# Shaping a minibinder for an AraC effector-binding domain

The target is an AraC effector-binding domain-containing protein from Coriobacteriales, and the sequence shown may be just one domain of it.

Target sequence: MEYRIIEKGEFRLAGVAARVPMQFEGENPAIAELALSITEAQRAEMHRLMDTEPRRVVNASWNSDTNFQEEAGELTHLIGVPTMAHEAGENLALVEVPALTWAVFPNDGPHPETMQQTTARIYAEWLAEAPYELDGFRMLSFSDVRDDGTAYSEIWVPVHCKA

The site spans target loops carrying Met22, Phe24, Phe68 and Phe137, a helix running through Gln116, Thr119 and Tyr123, and nearby strands. The binder has 71 residues.

Starting binder: MRRLLRGKLARENGRIYIYIEKDGKWYRYSPREFEKAAKEAGLEKVLEQAKLAVIMFQLMGRNAMELVLEA

This is the structural model for those sequences.
Amino acid sequence: MEYRIIEKGEFRLAGVAARVPMQFEGENPAIAELALSITEAQRAEMHRLMDTEPRRVVNASWNSDTNFQEEAGELTHLIGVPTMAHEAGENLALVEVPALTWAVFPNDGPHPETMQQTTARIYAEWLAEAPYELDGFRMLSFSDVRDDGTAYSEIWVPVHCKA
Amino acid sequence: MRRLLRGKLARENGRIYIYIEKDGKWYRYSPREFEKAAKEAGLEKVLEQAKLAVIMFQLMGRNAMELVLEA
Repeated sequence: MEYRIIEKGEFRLAGVAARVPMQFEGENPAIAELALSITEAQRAEMHRLMDTEPRRVVNASWNSDTNFQEEAGELTHLIGVPTMAHEAGENLALVEVPALTWAVFPNDGPHPETMQQTTARIYAEWLAEAPYELDGFRMLSFSDVRDDGTAYSEIWVPVHCKA
Repeated sequence: MRRLLRGKLARENGRIYIYIEKDGKWYRYSPREFEKAAKEAGLEKVLEQAKLAVIMFQLMGRNAMELVLEA
């Protein structure tokens, strides 16, 4: 499968963020509700702040405390933009992302199916063959959705070389 | 030397199950059962990988996902 490796220094994400529950059963509306909470003023501030790669509005997830014993847990989800700024207005959260090595998986096709399939192939194929391991739970993604329902998307996950 | 475990995540009756292939046979675990088995076997790395895979599986909304776990 197609991928590239990027070494990226520290940056920030400016966006709306929440702790969202892990759903071992049923649907989880919390991410959709977070997306709907974004005001026009917040969108304008995000576009003002967007100044480092990937230069897109991204979905980001990290900081999971998944608990199999209780079949429970939460993760942090953010919808926002990559920025080098040290302040953000409009009540946007500003979250640090450390310097990391990223595996980046570009994909293009019917949306959202192509991105979902690419994500599944990381776990089914890529991790078995690649010289990398996942470096904790963290994911960024974006999709440039076209009028015909296709999208160019990228999935970004932190990695390190196998020992 | 790497040790690879072939597995699968599946949603059955609305609940998530973890399947592991061993000696040509598939064994089904609830998340609770999987954690207990992995801890008893000293497979903490496998357990962490499975937790990451479950998170991704839920975010995708699919009914099944193959995976590989590395001890």

All structures and outcomes here come from a structural model, so they are plausible predictions that no experiment has checked. Each design is compared with the reference, the best design so far.

## 1. E35Q+K51M+M60R

What does E35Q+K51M+M60R do to the starting binder? It gives a far poorer predicted binder, with no reliable placement on the target. In the reference, binder Glu35 and Lys51 lie against target Phe68, and Glu35 hydrogen-bonds to the backbone of target Gln69. Binder Met60 rests on the target helix at Gln116, Thr119 and Ala120. A charged arginine may suit that uncharged patch badly, but any of the edits could be responsible.

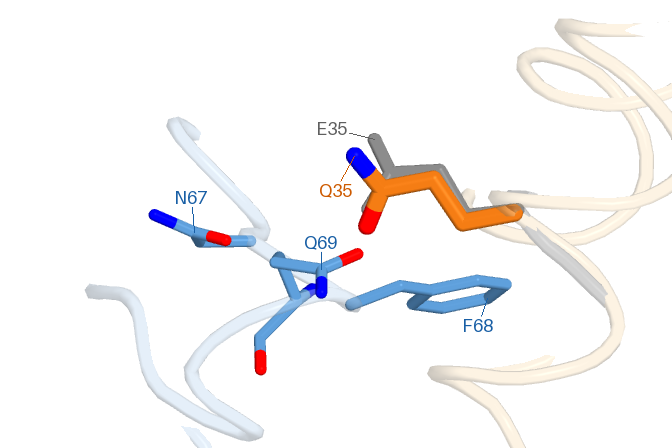
E35Q, laid onto the reference pose, near target Asn67, Phe68 and Gln69, with the old side chain gray, the new one orange and target residues blue. The close-ups each come from a single predicted structure, whose polar contacts are dashed; the text counts only contacts that most of the models share.

## 2. I16V+I55P+Q58N

How does I16V+I55P+Q58N fare? This is a better predicted binder, and it becomes the reference. In the binder's second helix, Pro55 keeps isoleucine's contacts with target Met22 and Phe137 while trading Thr66 for Ser64. Binder Val16 loses its hold on target Phe24, and the shorter Asn58 gives up a hydrogen bond to the backbone of target Gln23.

Elsewhere, binder Arg11 bonds to the backbone of target Phe24, and binder Val68 reaches target Leu127. Smaller side chains may let the binder settle differently, though no single edit can take the credit.

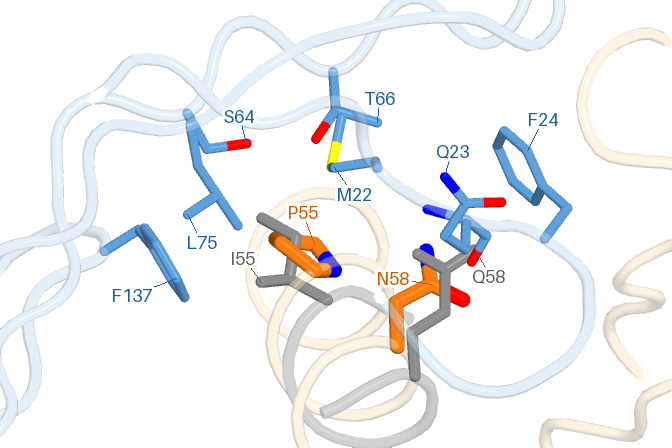
I55P and Q58N among target Met22, Gln23, Phe24, Ser64 and Phe137.

## 3. R11Y+R32Q+E66T

Where does R11Y+R32Q+E66T lead? The result is a much poorer predicted binder. Binder Tyr11 still lies on target Phe24 and Glu25 but lacks arginine's hydrogen bond to the Phe24 backbone. Binder Gln32 only grazes target Phe68 and Gln69, whose backbones Arg32 bonded. Those lost bonds plausibly outweigh the new contact between binder Thr66 and target Ala124.

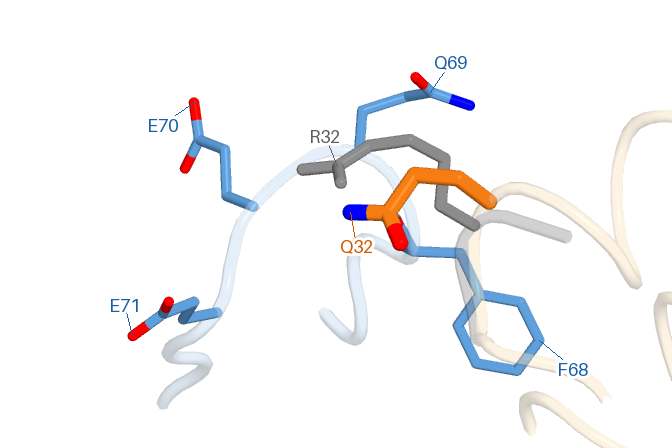
R32Q beside target Phe68, Gln69, Glu70 and Glu71.

## 4. L4I+L52Y+E66I

What about L4I+L52Y+E66I? It is a far poorer predicted binder, and its position on the target is uncertain. Binder Leu4 and Glu66 had only brushed the target, whereas Leu52 sat against target Gly136 and Phe137. A rigid tyrosine ring might crowd that loop, although the other edits remain suspects.

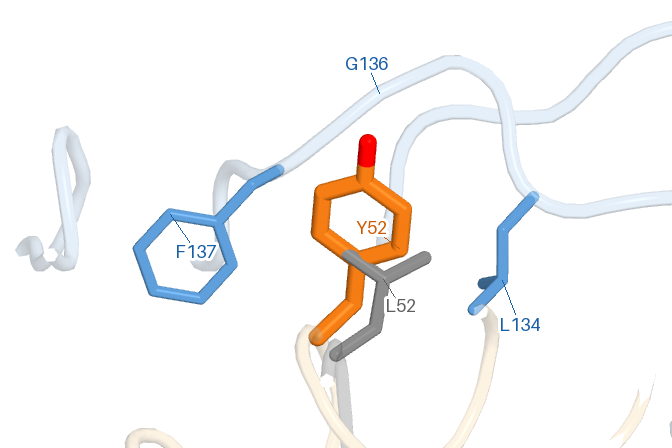
L52Y beside target Leu134, Gly136 and Phe137.

## 5. V16T+L59V+L67F

What follows from V16T+L59V+L67F? A poorer predicted binder emerges. Binder Leu59 touched both Leu75 and Phe137 of the target, but the shorter valine reaches only Leu75, perhaps leaving a nonpolar gap. Binder Phe67 keeps leucine's contact with target Tyr123, and Thr16, like valine, has no lasting contact.

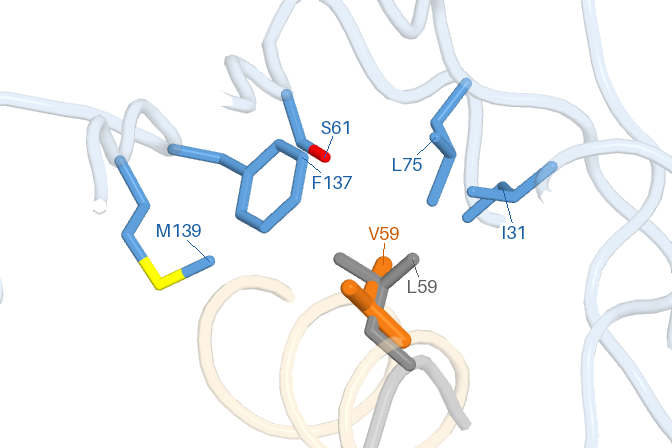
L59V near target Leu75, Phe137 and Met139.

## 6. L4Y

What does L4Y do alone? It makes a comparable predicted binder, so the reference stays. Leucine, in the binder's first strand, hardly reached target Ala128, while tyrosine rests on it and hydrogen-bonds to target Lys162. Binder Arg2 gains a salt bridge to target Glu133 as Lys45 loses one, and Arg2 and Arg11 lose bonds to the target backbone. The gains and losses appear to cancel.

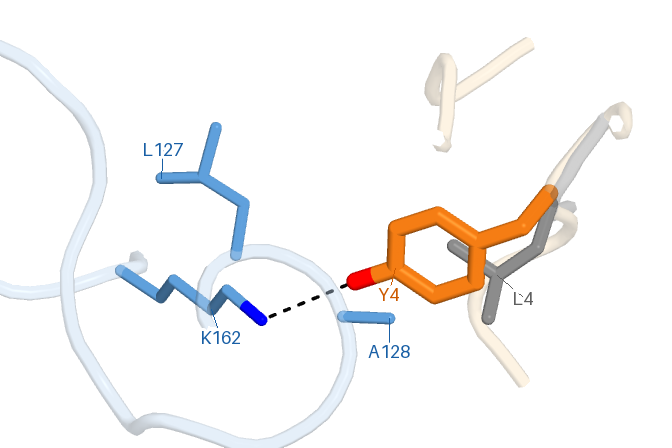
L4Y beside target Leu127, Ala128 and Lys162.

## 7. G14N+M56W+V68L

How does the binder respond to G14N+M56W+V68L? It becomes a much poorer predicted binder. Binder Trp56 keeps methionine's contacts with target Thr119, Tyr123, Phe137 and Met139 and adds Ile122 and Val157, while binder Asn14 settles on target Glu25. However, binder Leu68 loses valine's backbone pairing with target Tyr123, and binder Arg32 loses its pairing with target Phe68. The extra bulk may push those backbones apart.

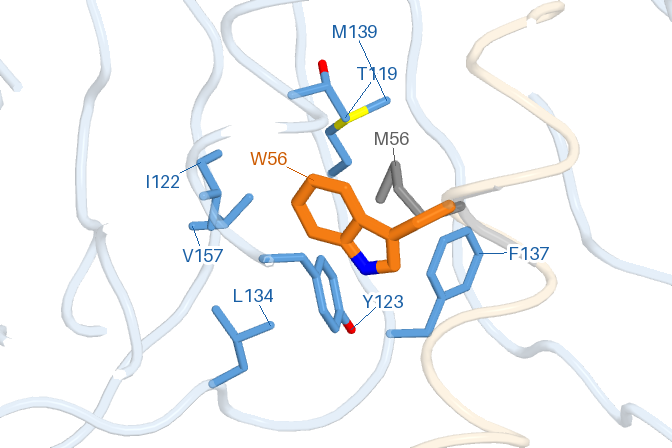
M56W among target Thr119, Ile122, Tyr123, Phe137, Met139 and Val157.

## 8. R15N+A50F+R62S

What comes of R15N+A50F+R62S? This is an equivalent predicted binder, and the edits are dropped. Binder Asn15 loses arginine's salt bridge to target Glu71, Phe50 touches target Phe68 as alanine did, and Ser62 skims the target helix much as arginine did. Binder Lys45 and Glu70 lose salt bridges too, so these charge pairs may contribute little, or their loss may be offset.

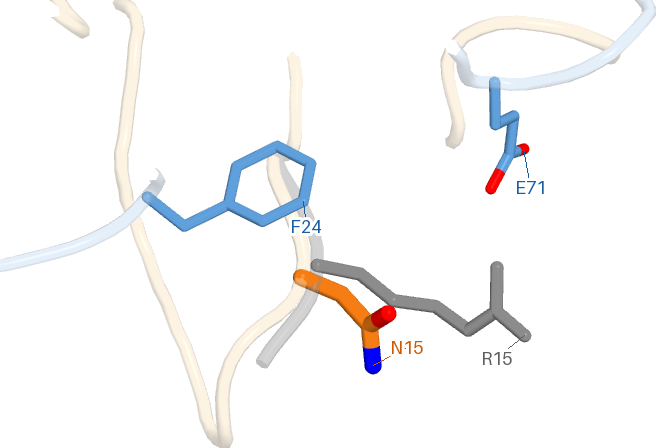
R15N near target Phe24 and Glu71.

## 9. L67W

What happens with L67W, in the binder's last strand? The design is a far poorer predicted binder. Tryptophan lies on target Tyr123 just as leucine did, but neighboring binder Val68 loses target Leu127. The large ring may displace the strand, though so small a change in contacts does not fully explain the drop.

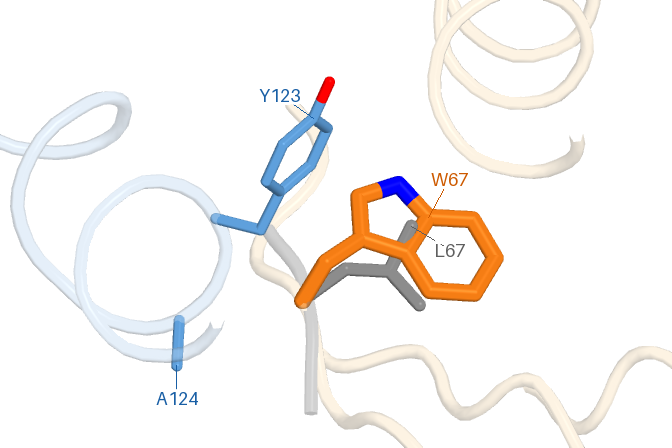
L67W beside target Tyr123 and Ala124.

## 10. K45R

And K45R, in the binder's second helix? Although the charge is unchanged, this is a much poorer predicted binder. Arginine keeps lysine's salt bridge to target Glu133. Binder Leu52 gains target Leu134, and binder Val68 again loses target Leu127. These small shifts leave the size of the loss unexplained.

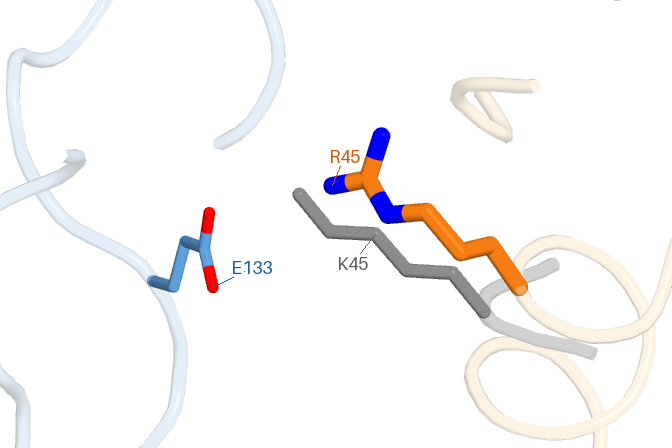
K45R beside target Glu133.

## 11. V16I+A50V+L52P

How does V16I+A50V+L52P compare? It yields a poorer predicted binder. Binder Ile16 only brushes target Gln23, Val50 stays on target Phe68, and Pro52 keeps leucine's contacts with target Gly136 and Phe137. Nearby, binder Pro55 loses target Met22. Proline cannot donate a backbone hydrogen bond, so another in this helix may distort it.

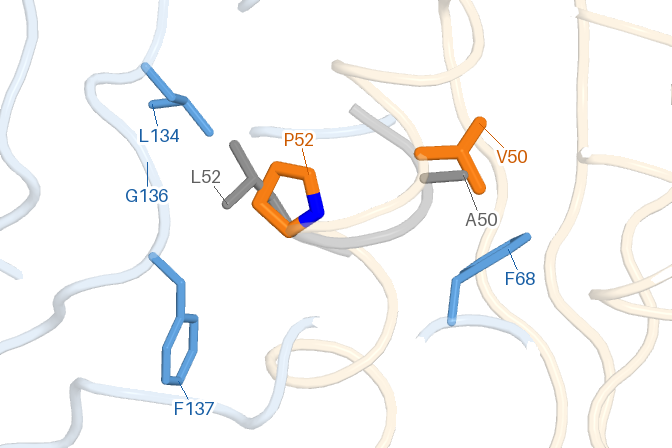
L52P and A50V near target Phe68, Gly136 and Phe137.

## 12. R62M

What does R62M change in the loop after the binder's second helix? It produces a better predicted binder and the new reference. Arginine only skimmed the target helix, whereas methionine lies against its Gln116, Thr119 and Ala120. Binder Met60 leaves target Ala120 for Met115 and Ile155, and binder Met65 gains target Thr119. A flexible, nonpolar side chain probably lets this whole loop sit more snugly.

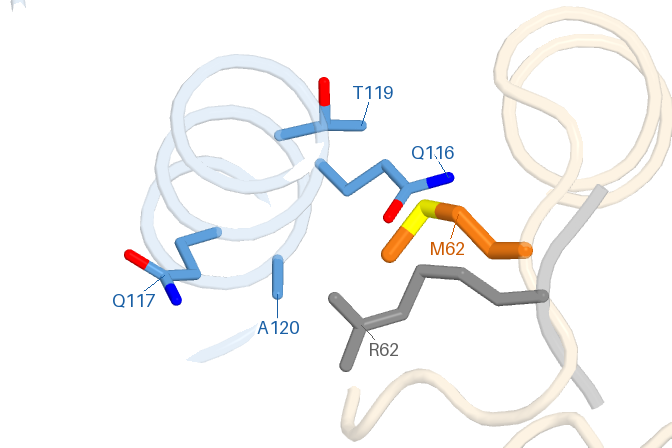
R62M beside target Gln116, Gln117, Thr119 and Ala120.

## 13. R11F+I18Y+P55K

What is the effect of R11F+I18Y+P55K? A far poorer predicted binder results, with no dependable pose. In the reference, binder Arg11 bonds to the backbone of target Phe24, which a phenylalanine side chain cannot do. Binder Ile18 touches target Phe68, and Pro55 nestles among target Met22, Ser64 and Phe137. Lysine would bring charge into that largely nonpolar spot, one possible cause among several.

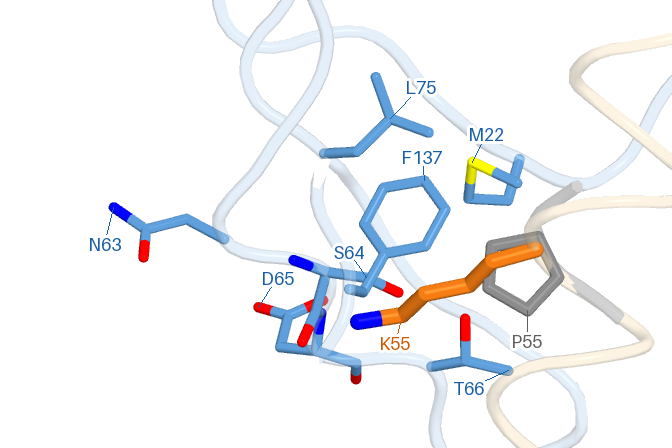
P55K, laid onto the reference pose, among target Met22, Ser64, Thr66 and Phe137.

## 14. V16I+L52P+A71V

How does V16I+L52P+A71V turn out? It is a much poorer predicted binder that the model cannot place with confidence. Binder Val16 and Ala71 had no lasting target contacts, while Leu52 covered target Leu134, Gly136 and Phe137. Proline in the helix is again the likelier problem, though it is never tested apart from V16I.

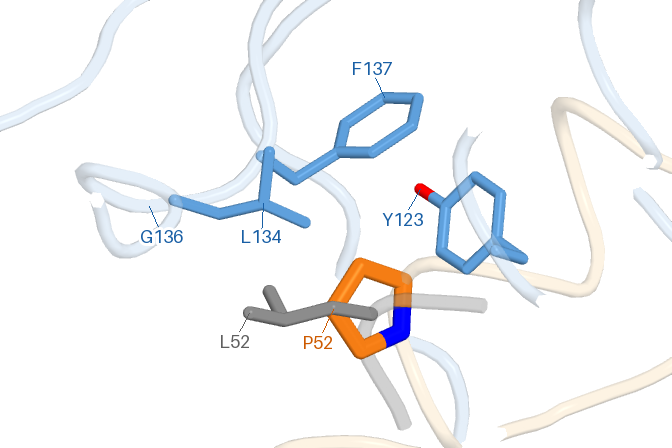
L52P, laid onto the reference pose, near target Leu134, Gly136 and Phe137.

## 15. E35R

What does the charge reversal E35R do in the binder's first helix? It leaves a similar predicted binder and is not kept. Arginine gives up the hydrogen bond to the backbone of target Gln69 but lies along both Phe68 and Gln69. Contact with the target loop seems to matter more here than the sign of the charge.

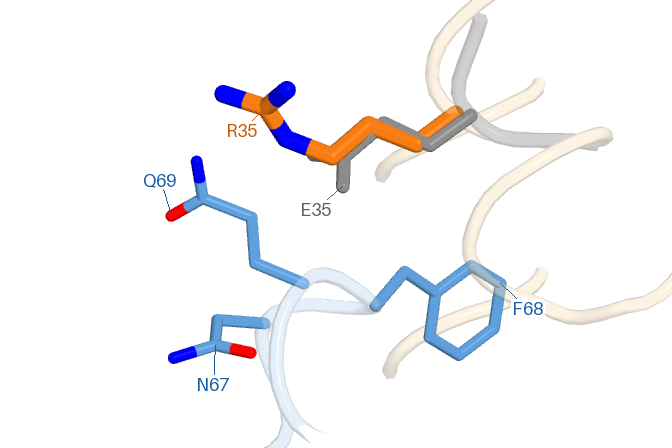
E35R beside target Asn67, Phe68 and Gln69.

## 16. P31W

What about P31W, in the same helix? This is neither a better nor a poorer predicted binder, and proline stays. Tryptophan keeps target Phe68 but loses Glu71. Binder Ile18 slips off target Phe68, and Arg32 loses its bonds to that loop's backbone. New contacts, from binder Arg11 to target Phe24 and binder Arg15 to target Glu70, may compensate, so the Arg32 bonds look dispensable in some settings.

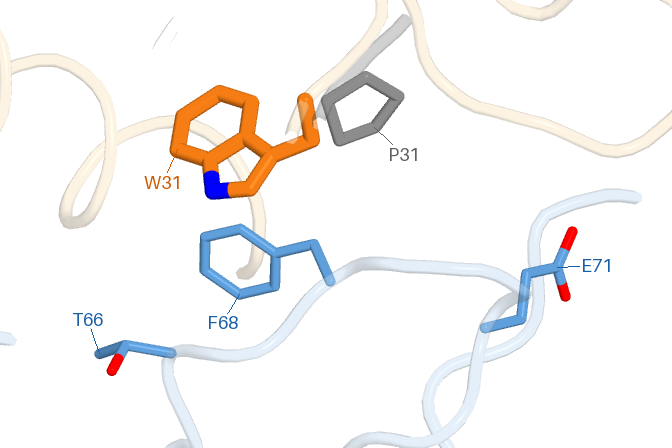
P31W near target Thr66, Phe68 and Glu71.

## 17. L4Y+L52M+L67I

What does L4Y+L52M+L67I bring? It is a better predicted binder and takes over as the reference. Binder Tyr4 again rests on target Ala128 and bonds to Lys162. Binder Met52 keeps target Gly136 and Phe137 but releases Leu134, while Ile67 stays on target Tyr123. Binder Arg2 gains a salt bridge to target Glu133, and Lys51 gains a backbone hydrogen bond to target Thr66.

L4Y alone made no difference earlier, so the gain may come from methionine's flexibility, isoleucine's preference for strands, or the combination.

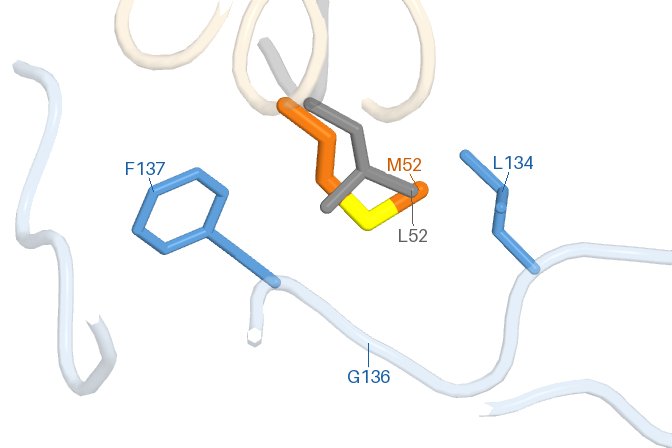
L52M beside target Leu134, Gly136 and Phe137.

## 18. S30T+A50V+N58M

How does S30T+A50V+N58M perform? It is an equally good predicted binder, so the reference stands. Binder Met58 spreads over target Met22, Gln23 and Phe24 but gives up the hydrogen bond that Asn58 makes to the Gln23 backbone in this reference, perhaps an even trade. Binder Thr30 still only brushes target Glu71, and Val50 remains on target Phe68.

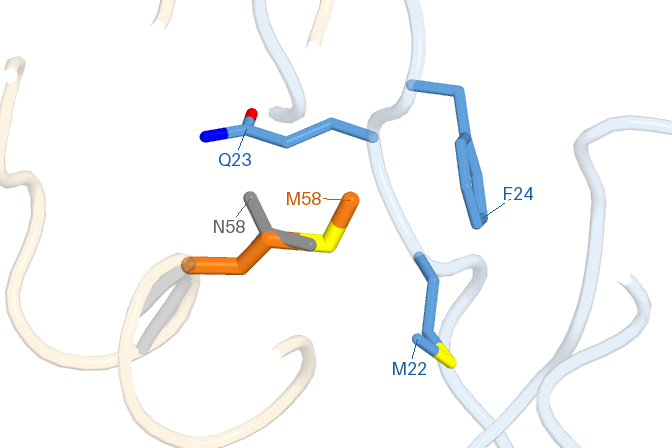
N58M beside target Met22, Gln23 and Phe24.

## What this target wants

The best design is design 17, which carries L4Y+I16V+L52M+I55P+Q58N+R62M+L67I. It is a far better predicted binder than the start, and its interface is modelled with confidence.

Final binder: MRRYLRGKLARENGRVYIYIEKDGKWYRYSPREFEKAAKEAGLEKVLEQAKMAVPMFNLMGMNAMEIVLEA

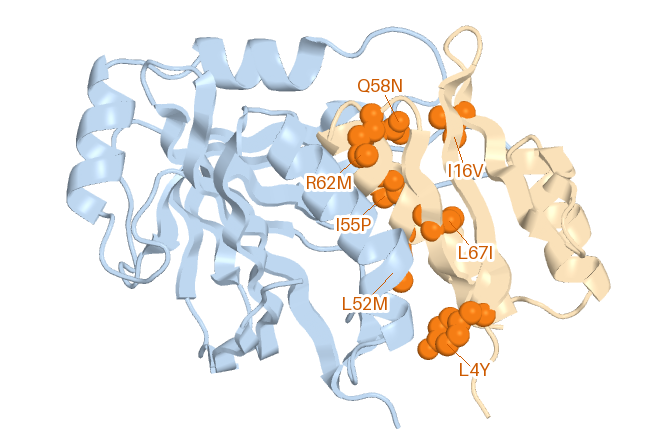
The final complex, with the target pale blue, the binder pale orange and side chains that differ from the start as orange spheres.

The predictions favor a broad, mostly nonpolar interface. Binder Ile18, Pro31, Phe34, Leu47, Ala50 and Val54 surround target Phe68. Binder Met52, Pro55, Met56 and Leu59 cover the patch around target Phe137, where moderately sized nonpolar side chains appear to fit. Against the target helix, the predictions favor flexible, uncharged residues like binder Met60, Met62 and Met65, with the clearest evidence at position 62.

At the edges, they favor compact binder residues at 67 and 68, with the Val68 backbone paired to target Tyr123, and an Arg11 that can bond to the target backbone. Binder positions 31 and 35 tolerate very different side chains.

The edits to avoid, on these predictions, are L67W and K45R, each costly alone. Proline or tyrosine at binder position 52, tryptophan at 56, valine at 59, aromatics at 11 and positive charge at 55 or 60 also deserve caution, though each appears only alongside other edits.